Side-chain substitutions in a minibinder against a bacterial CPXCG protein

The target is a bacterial cysteine-rich protein containing a CPXCG motif, and the sequence used here may be one domain of it. Its site combines a nonpolar patch near the N-terminus, a short helical turn, and strands and loops bearing several acidic side chains.

Target sequence: MLERMLDFRTIHCPYCGQALDIAVDVSAGDQDYIEDCQVCCRPISIALAVDDQGRAHLSARAENDA

The binder has 79 residues and meets this site with two helices.

Starting design: SKEIFLEIRRILKRIITTIKNYLMVIAKLLVEKLGLSPEVKKEIIKAIFKEIHAIRRKLHRKVDRIMDRLEEAYDKANQ

Co-folded model of the target and the binder:
Amino acid sequence: MLERMLDFRTIHCPYCGQALDIAVDVSAGDQDYIEDCQVCCRPISIALAVDDQGRAHLSARAENDA
Amino acid sequence: SKEIFLEIRRILKRIITTIKNYLMVIAKLLVEKLGLSPEVKKEIIKAIFKEIHAIRRKLHRKVDRIMDRLEEAYDKANQ
Repeated sequence: MLERMLDFRTIHCPYCGQALDIAVDVSAGDQDYIEDCQVCCRPISIALAVDDQGRAHLSARAENDA
Repeated sequence: SKEIFLEIRRILKRIITTIKNYLMVIAKLLVEKLGLSPEVKKEIIKAIFKEIHAIRRKLHRKVDRIMDRLEEAYDKANQ
């Protein structure tokens, strides 16, 4: 029930390449956070950017990537 | 062998992430009930989400630390 109120986006783990579904919510605007890969358990830096049209742009990179 | 430790990490981290997702939904619902402007609500939600993500990250690191210690003890017992 509550989890159906979230949107999910697919990313690929920068370490192992596995496809991961990441919960996103555009209502709070831009967000940066860490998600651990569900397969290899390594930390992934997630950047969510929300454009002026309300569209979410998600990028994933290895932790410590500049 | 050591696959069990990775599987336990996966399970614990998935539980924590599921709880994090529910907290995000609950926070959003609670903030929406406030008699505040949409712009102020958005900033409050952003601050709450930042803290939820920080707490989840700390819990994931604690899981890793505990599992590292358990795996080390297992290796020592099987020398």

All structures and outcomes here are computed rather than measured, so read every effect on binding as a prediction. Each step alters the working design, meaning the best so far, and is compared with it. Substitutions always refer to the binder, and target residues are marked as such.

1. What does V25A+R57V do to the starting design? Result: The pair is predicted to impair binding severely. Beforehand, V25 in helix 1 sits against target L2, M5 and L6, while R57 in helix 2 touches target I34 and forms a salt bridge with target E63. The variant has no reliable placement. Lost nonpolar bulk and lost charge are both plausible causes, and this step cannot separate them.

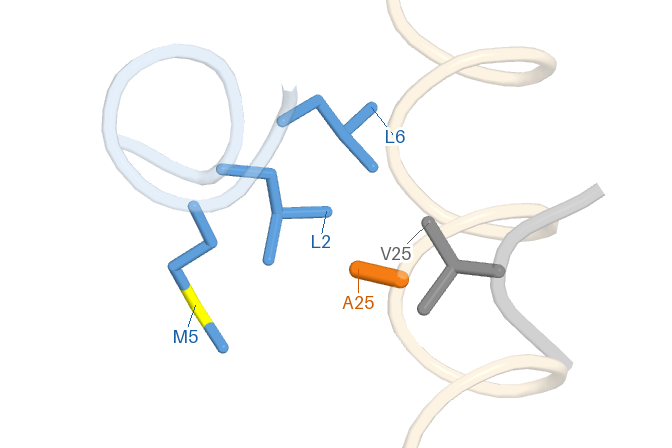
V25A beside target L2, M5 and L6, with the old side chain gray, the new one orange and target residues blue. Only one of the repeated predictions is pictured each time, with dashes for its possible hydrogen bonds; the text counts only contacts that most of the models share.

2. How does F49Y fare? Result: It is far inferior by the score. F49 in helix 2 rests against target D25 and A28. Tyrosine adds only a hydroxyl, yet the binding arrangement becomes uncertain. That group may be hard to accommodate among the starting design's side chains, though no contacts are available to show why.

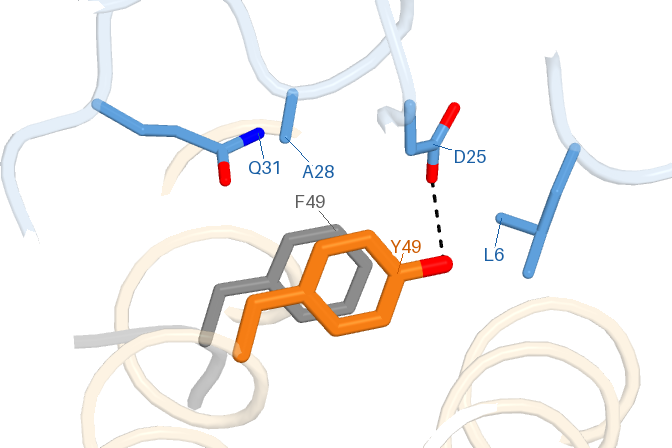
F49Y with target L6, D25, A28 and Q31.

3. What follows from N21V? Result: It is predicted to be neutral and is not kept. N21 in helix 1 lies against target L6, whereas valine only grazes target L2, L6, F8 and A23. Contacts shift elsewhere: binder M24 gains target L6, for example, while binder I45 and F49 lose target A28. These changes may cancel out.

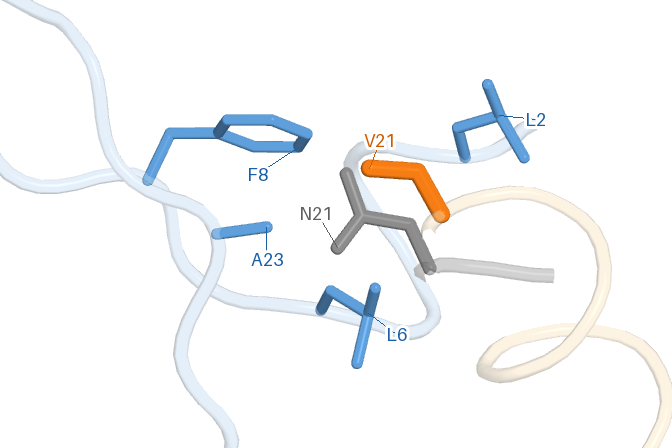
N21V among target L2, L6, F8 and A23.

4. What is the effect of M24R+K28N? Result: The predicted loss is large. In helix 1, M24 only brushes target D25, but K28 lies against it and forms a salt bridge. The variant cannot be positioned with confidence. Short, neutral asparagine cannot preserve that charge pair, and the new arginine apparently does not compensate, although either substitution could be responsible.

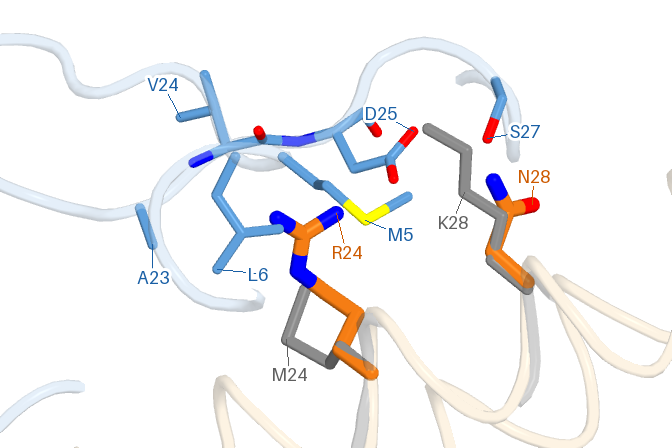
M24R+K28N laid onto the earlier design's pose, near target M5, L6, D25 and S27.

5. How does L29F+D64I compare? Result: It is predicted to be strongly deleterious. L29 in helix 1 touches target M5, and D64 in helix 2 lies close to the like charge of target D36. Removing that repulsion might seem helpful, but isoleucine puts a nonpolar group near an acid, while phenylalanine adds bulk at position 29. No dependable complex emerges to distinguish these effects.

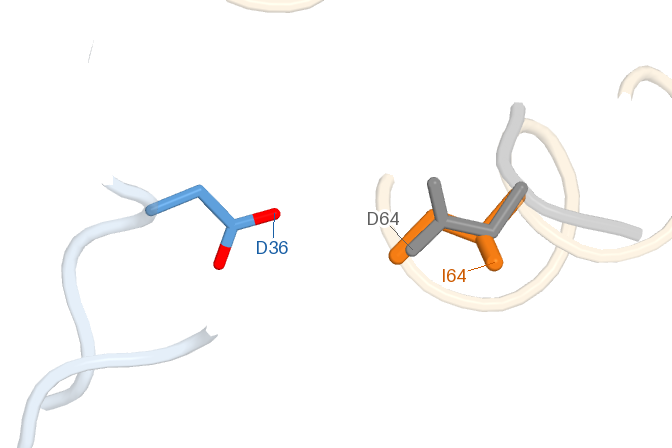
D64I laid onto the earlier design's pose, near target D36.

6. What happens with R10A? Result: It is predicted to impair binding. R10 in helix 1 lies along target V39 and hydrogen-bonds to its backbone. Alanine has neither the reach nor a side-chain donor, which may explain why the variant's placement is uncertain.

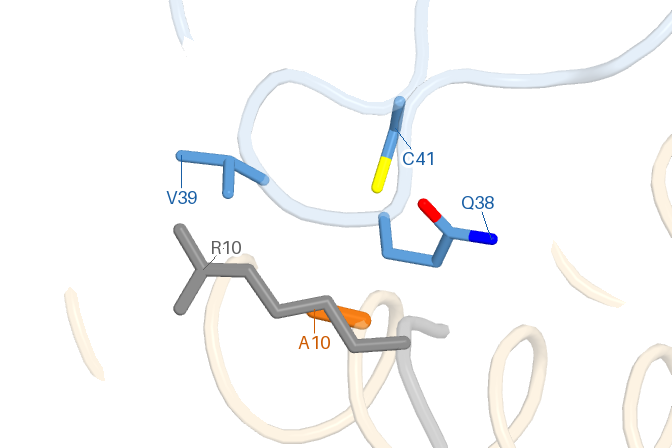
R10A near target Q38, V39 and C41.

7. What about R10H? Result: This variant is inferior by the score. It also lacks a trustworthy bound arrangement. Histidine can donate a hydrogen bond, but it is shorter than arginine and usually uncharged. Together, the two substitutions suggest that reaching the backbone of target V39 takes a long donor.

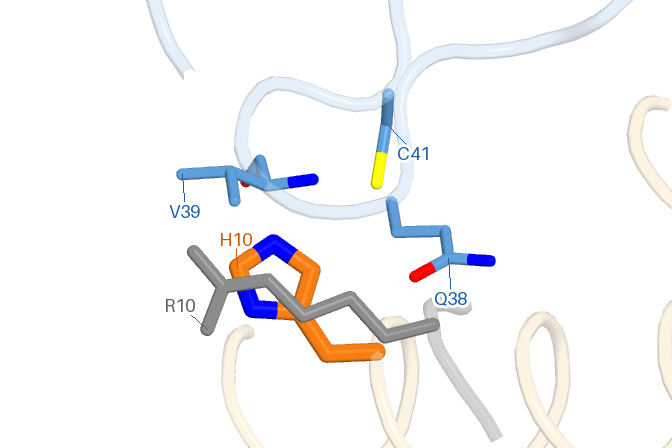
R10H near target Q38, V39 and C41.

8. What does F49L do? Result: It is predicted to improve binding and enters the working design. Leucine keeps the contact with target D25 but gives up target A28, and farther along helix 2, R61 gains a salt bridge with target D36. The benefit may come from a shift in how the helix sits rather than from side-chain size as such.

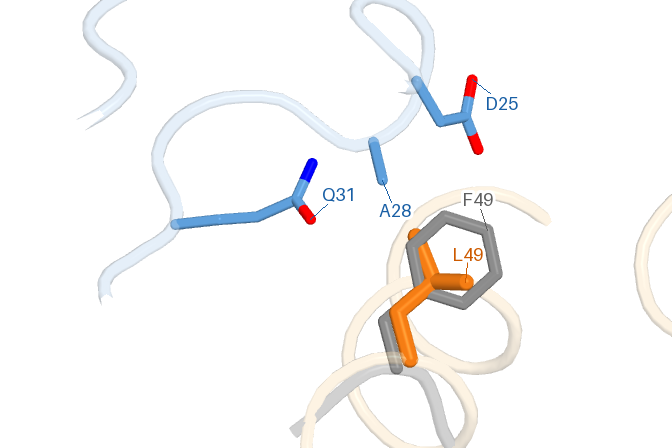
F49L with target D25, A28 and Q31.

9. How does L29F fare alone? Result: The score is essentially unchanged, and leucine stays. L29 touches target M5, whereas phenylalanine finds no lasting partner, so this contact seems dispensable. That points toward D64I as the problem in step 5, with the caveat that the working design now carries F49L.

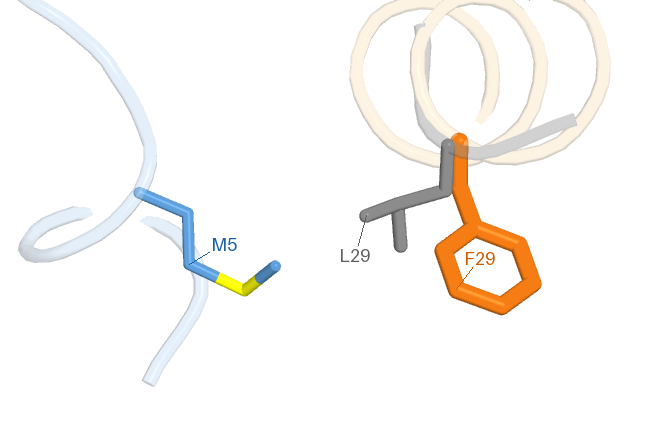
L29F beside target M5.

10. What comes of T18Y+K46H? Result: The pair brings a predicted loss. Position 18 in helix 1 makes no consistent target contact before or after. In helix 2, histidine retains the hydrogen bond from K46 to the backbone of target D30 and adds contact with target A28. However, binder V25 loses target L2, and binder R61 loses its bridge to target D36. These indirect changes may account for the result, but neither substitution is isolated.

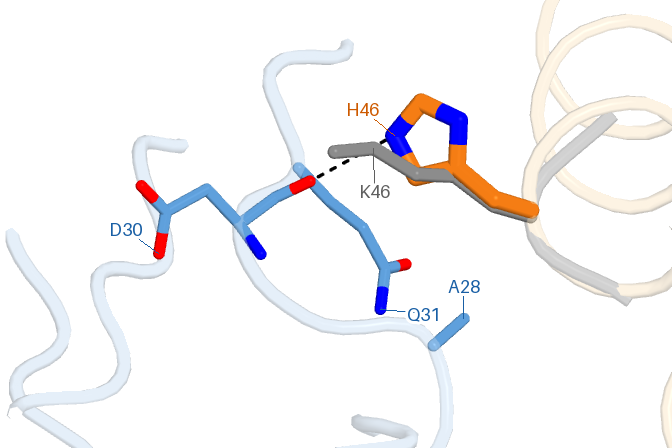
K46H with target A28, D30 and Q31.

11. How does V25A+K42R compare? Result: By the score, it is far inferior. V25 contacts target L2, M5 and L6, and K42 in helix 2 leans on target A28. The variant has no credible docked position. Both pairs containing V25A fare badly, which casts suspicion on shrinking the valine without proving it responsible.

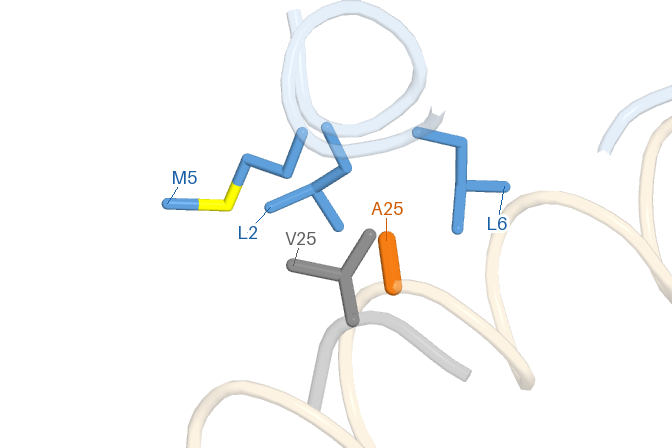
V25A beside target L2, M5 and L6.

12. What is the effect of V25W? Result: It is predicted to be strongly deleterious. Valine's contacts with target L2, M5 and L6 give way to an uncertain complex. Tryptophan is hydrophobic but much larger, so the patch probably needs a close fit as well as nonpolar character.

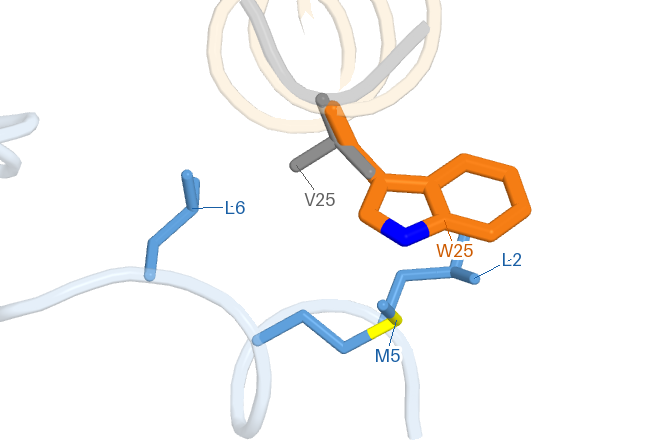
V25W beside target L2, M5 and L6.

13. What happens with I45L? Result: It yields a predicted gain and is carried forward. I45 in helix 2 only skims target D25 and A28, whereas leucine settles against target A28. The two side chains are the same size, so moving the branch outward probably improves the fit to this small nonpolar residue.

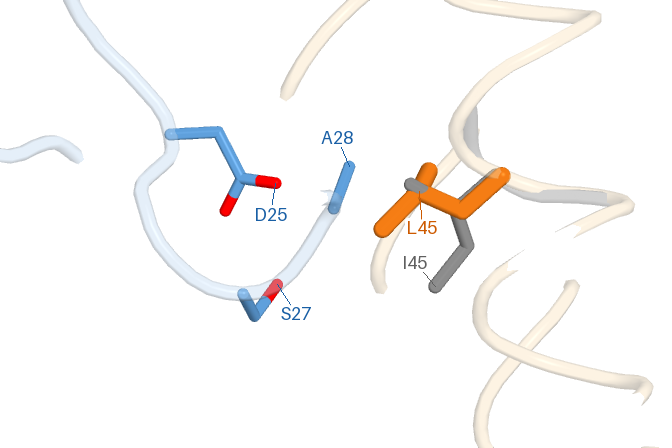
I45L near target D25, S27 and A28.

14. What follows from R14N? Result: It is predicted to be neutral, so arginine remains. Either residue at this helix 1 position makes only glancing contact with target Q38, which binder R10 also touches in the variant. Position 14 appears peripheral.

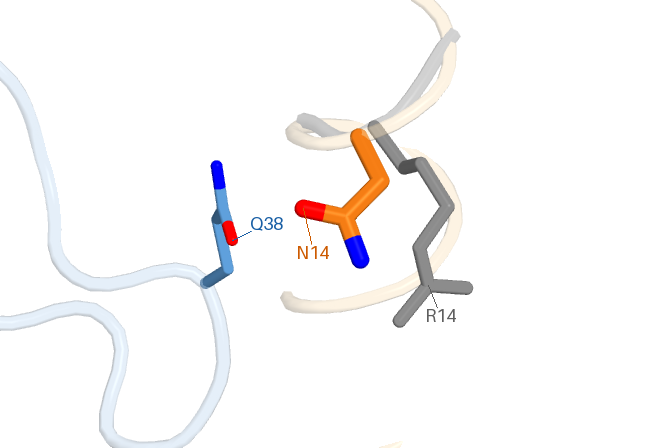
R14N beside target Q38.

15. How does A27S+L49Y fare? Result: It is superior by the score and becomes the working design. Position 27 in helix 1 has no persistent target contact in either form. L49 at this stage touches target D25 and Q31, while tyrosine lies against target D25 and A28 and hydrogen-bonds to that aspartate. Binder K28 also gains packing against target M5. The new hydrogen bond may help, but neither substitution can take sole credit. This variant differs from that of step 2 only by I45L and A27S, so tyrosine's value seems to depend on one or both.

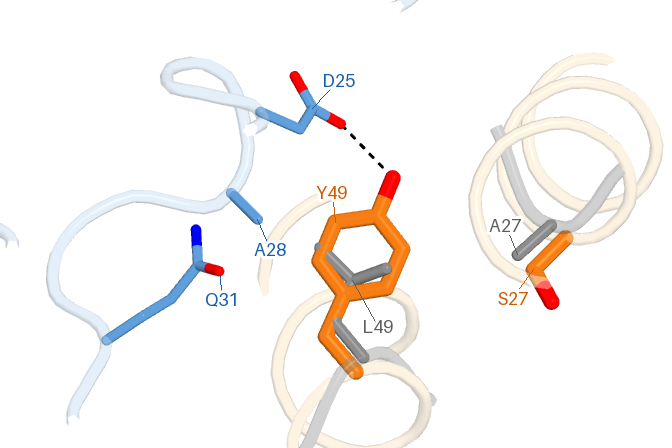
A27S+L49Y with target D25, A28 and Q31.

16. What does R61E do? Result: It is predicted to impair binding greatly. R61 forms a salt bridge with target D36, whereas glutamate holds no stable contact, plausibly because the two acids repel. Binder N21 also loses target L2, and binder L45 loses target A28. A new bridge from binder K20 to target E35 is apparently insufficient compensation.

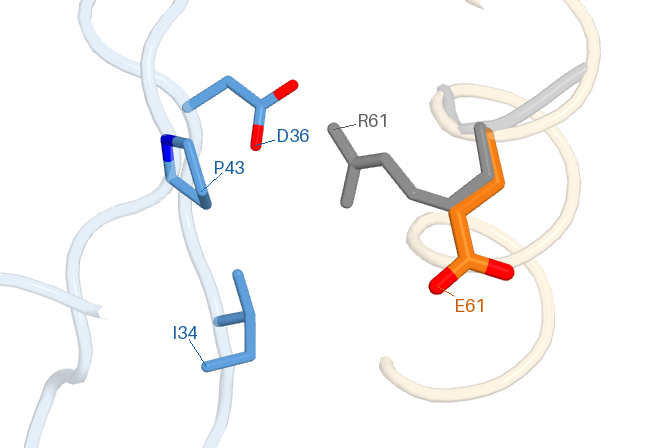
R61E near target I34, D36 and P43.

17. What comes of K28Y? Result: There is a large predicted loss. K28 lies against target M5 and D25, hydrogen-bonding to the backbone of the former and pairing with the charge of the latter. Tyrosine touches only target S27. Among other shifts, binder M24 loses target L6 and binder K46 gains target A28. As in step 4, the outcome is consistent with a need for a long, positive side chain here.

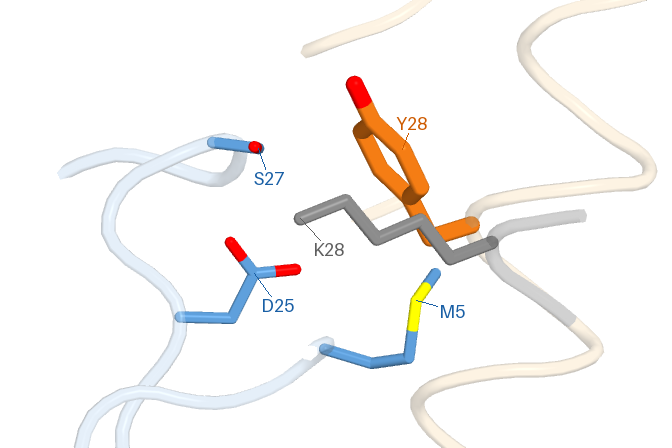
K28Y with target M5, D25 and S27.

The best design overall is that of step 15. It differs from the start by A27S+I45L+F49Y, is far superior to it by the score, and has a confidently predicted interface.

Final design: SKEIFLEIRRILKRIITTIKNYLMVISKLLVEKLGLSPEVKKEILKAIYKEIHAIRRKLHRKVDRIMDRLEEAYDKANQ

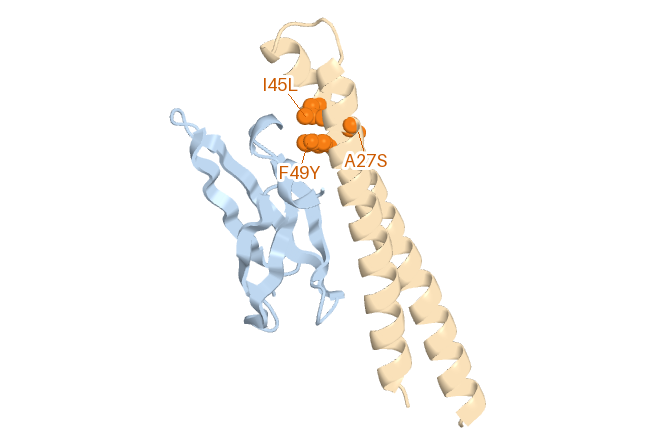
The whole final complex, with the target pale blue, the binder pale orange and the side chains that differ from the start as orange spheres.

What does this target want from a binder? On helix 1, the predictions favor a compact nonpolar V25 against target L2, M5 and L6, flanked by binder N21, Y22, M24 and L29. They also favor long, positive side chains: R10 at the backbone of target V39, and K28 between target M5 and D25. Binder K13 engages target D36 and C41, though no step tests it.

On helix 2, the predictions favor L45 against target A28 and a positive R61 opposite target D36. Y49, hydrogen-bonded to target D25, is favored in the company of L45 and S27, while leucine suits position 49 in the starting background. Binder H53, R56, R57 and H60 cover the target strand from Y33 to D36, but none is varied alone.

The predictions argue against a bulky ring at binder position 25, a shorter side chain at 10, losing the lysine at 28, and an acid at 61. Alanine at 25 and isoleucine at 64 are also suspect, although both are seen only in pairs. Positions 14, 21 and 29 tolerate the single substitutions tried, with no predicted gain.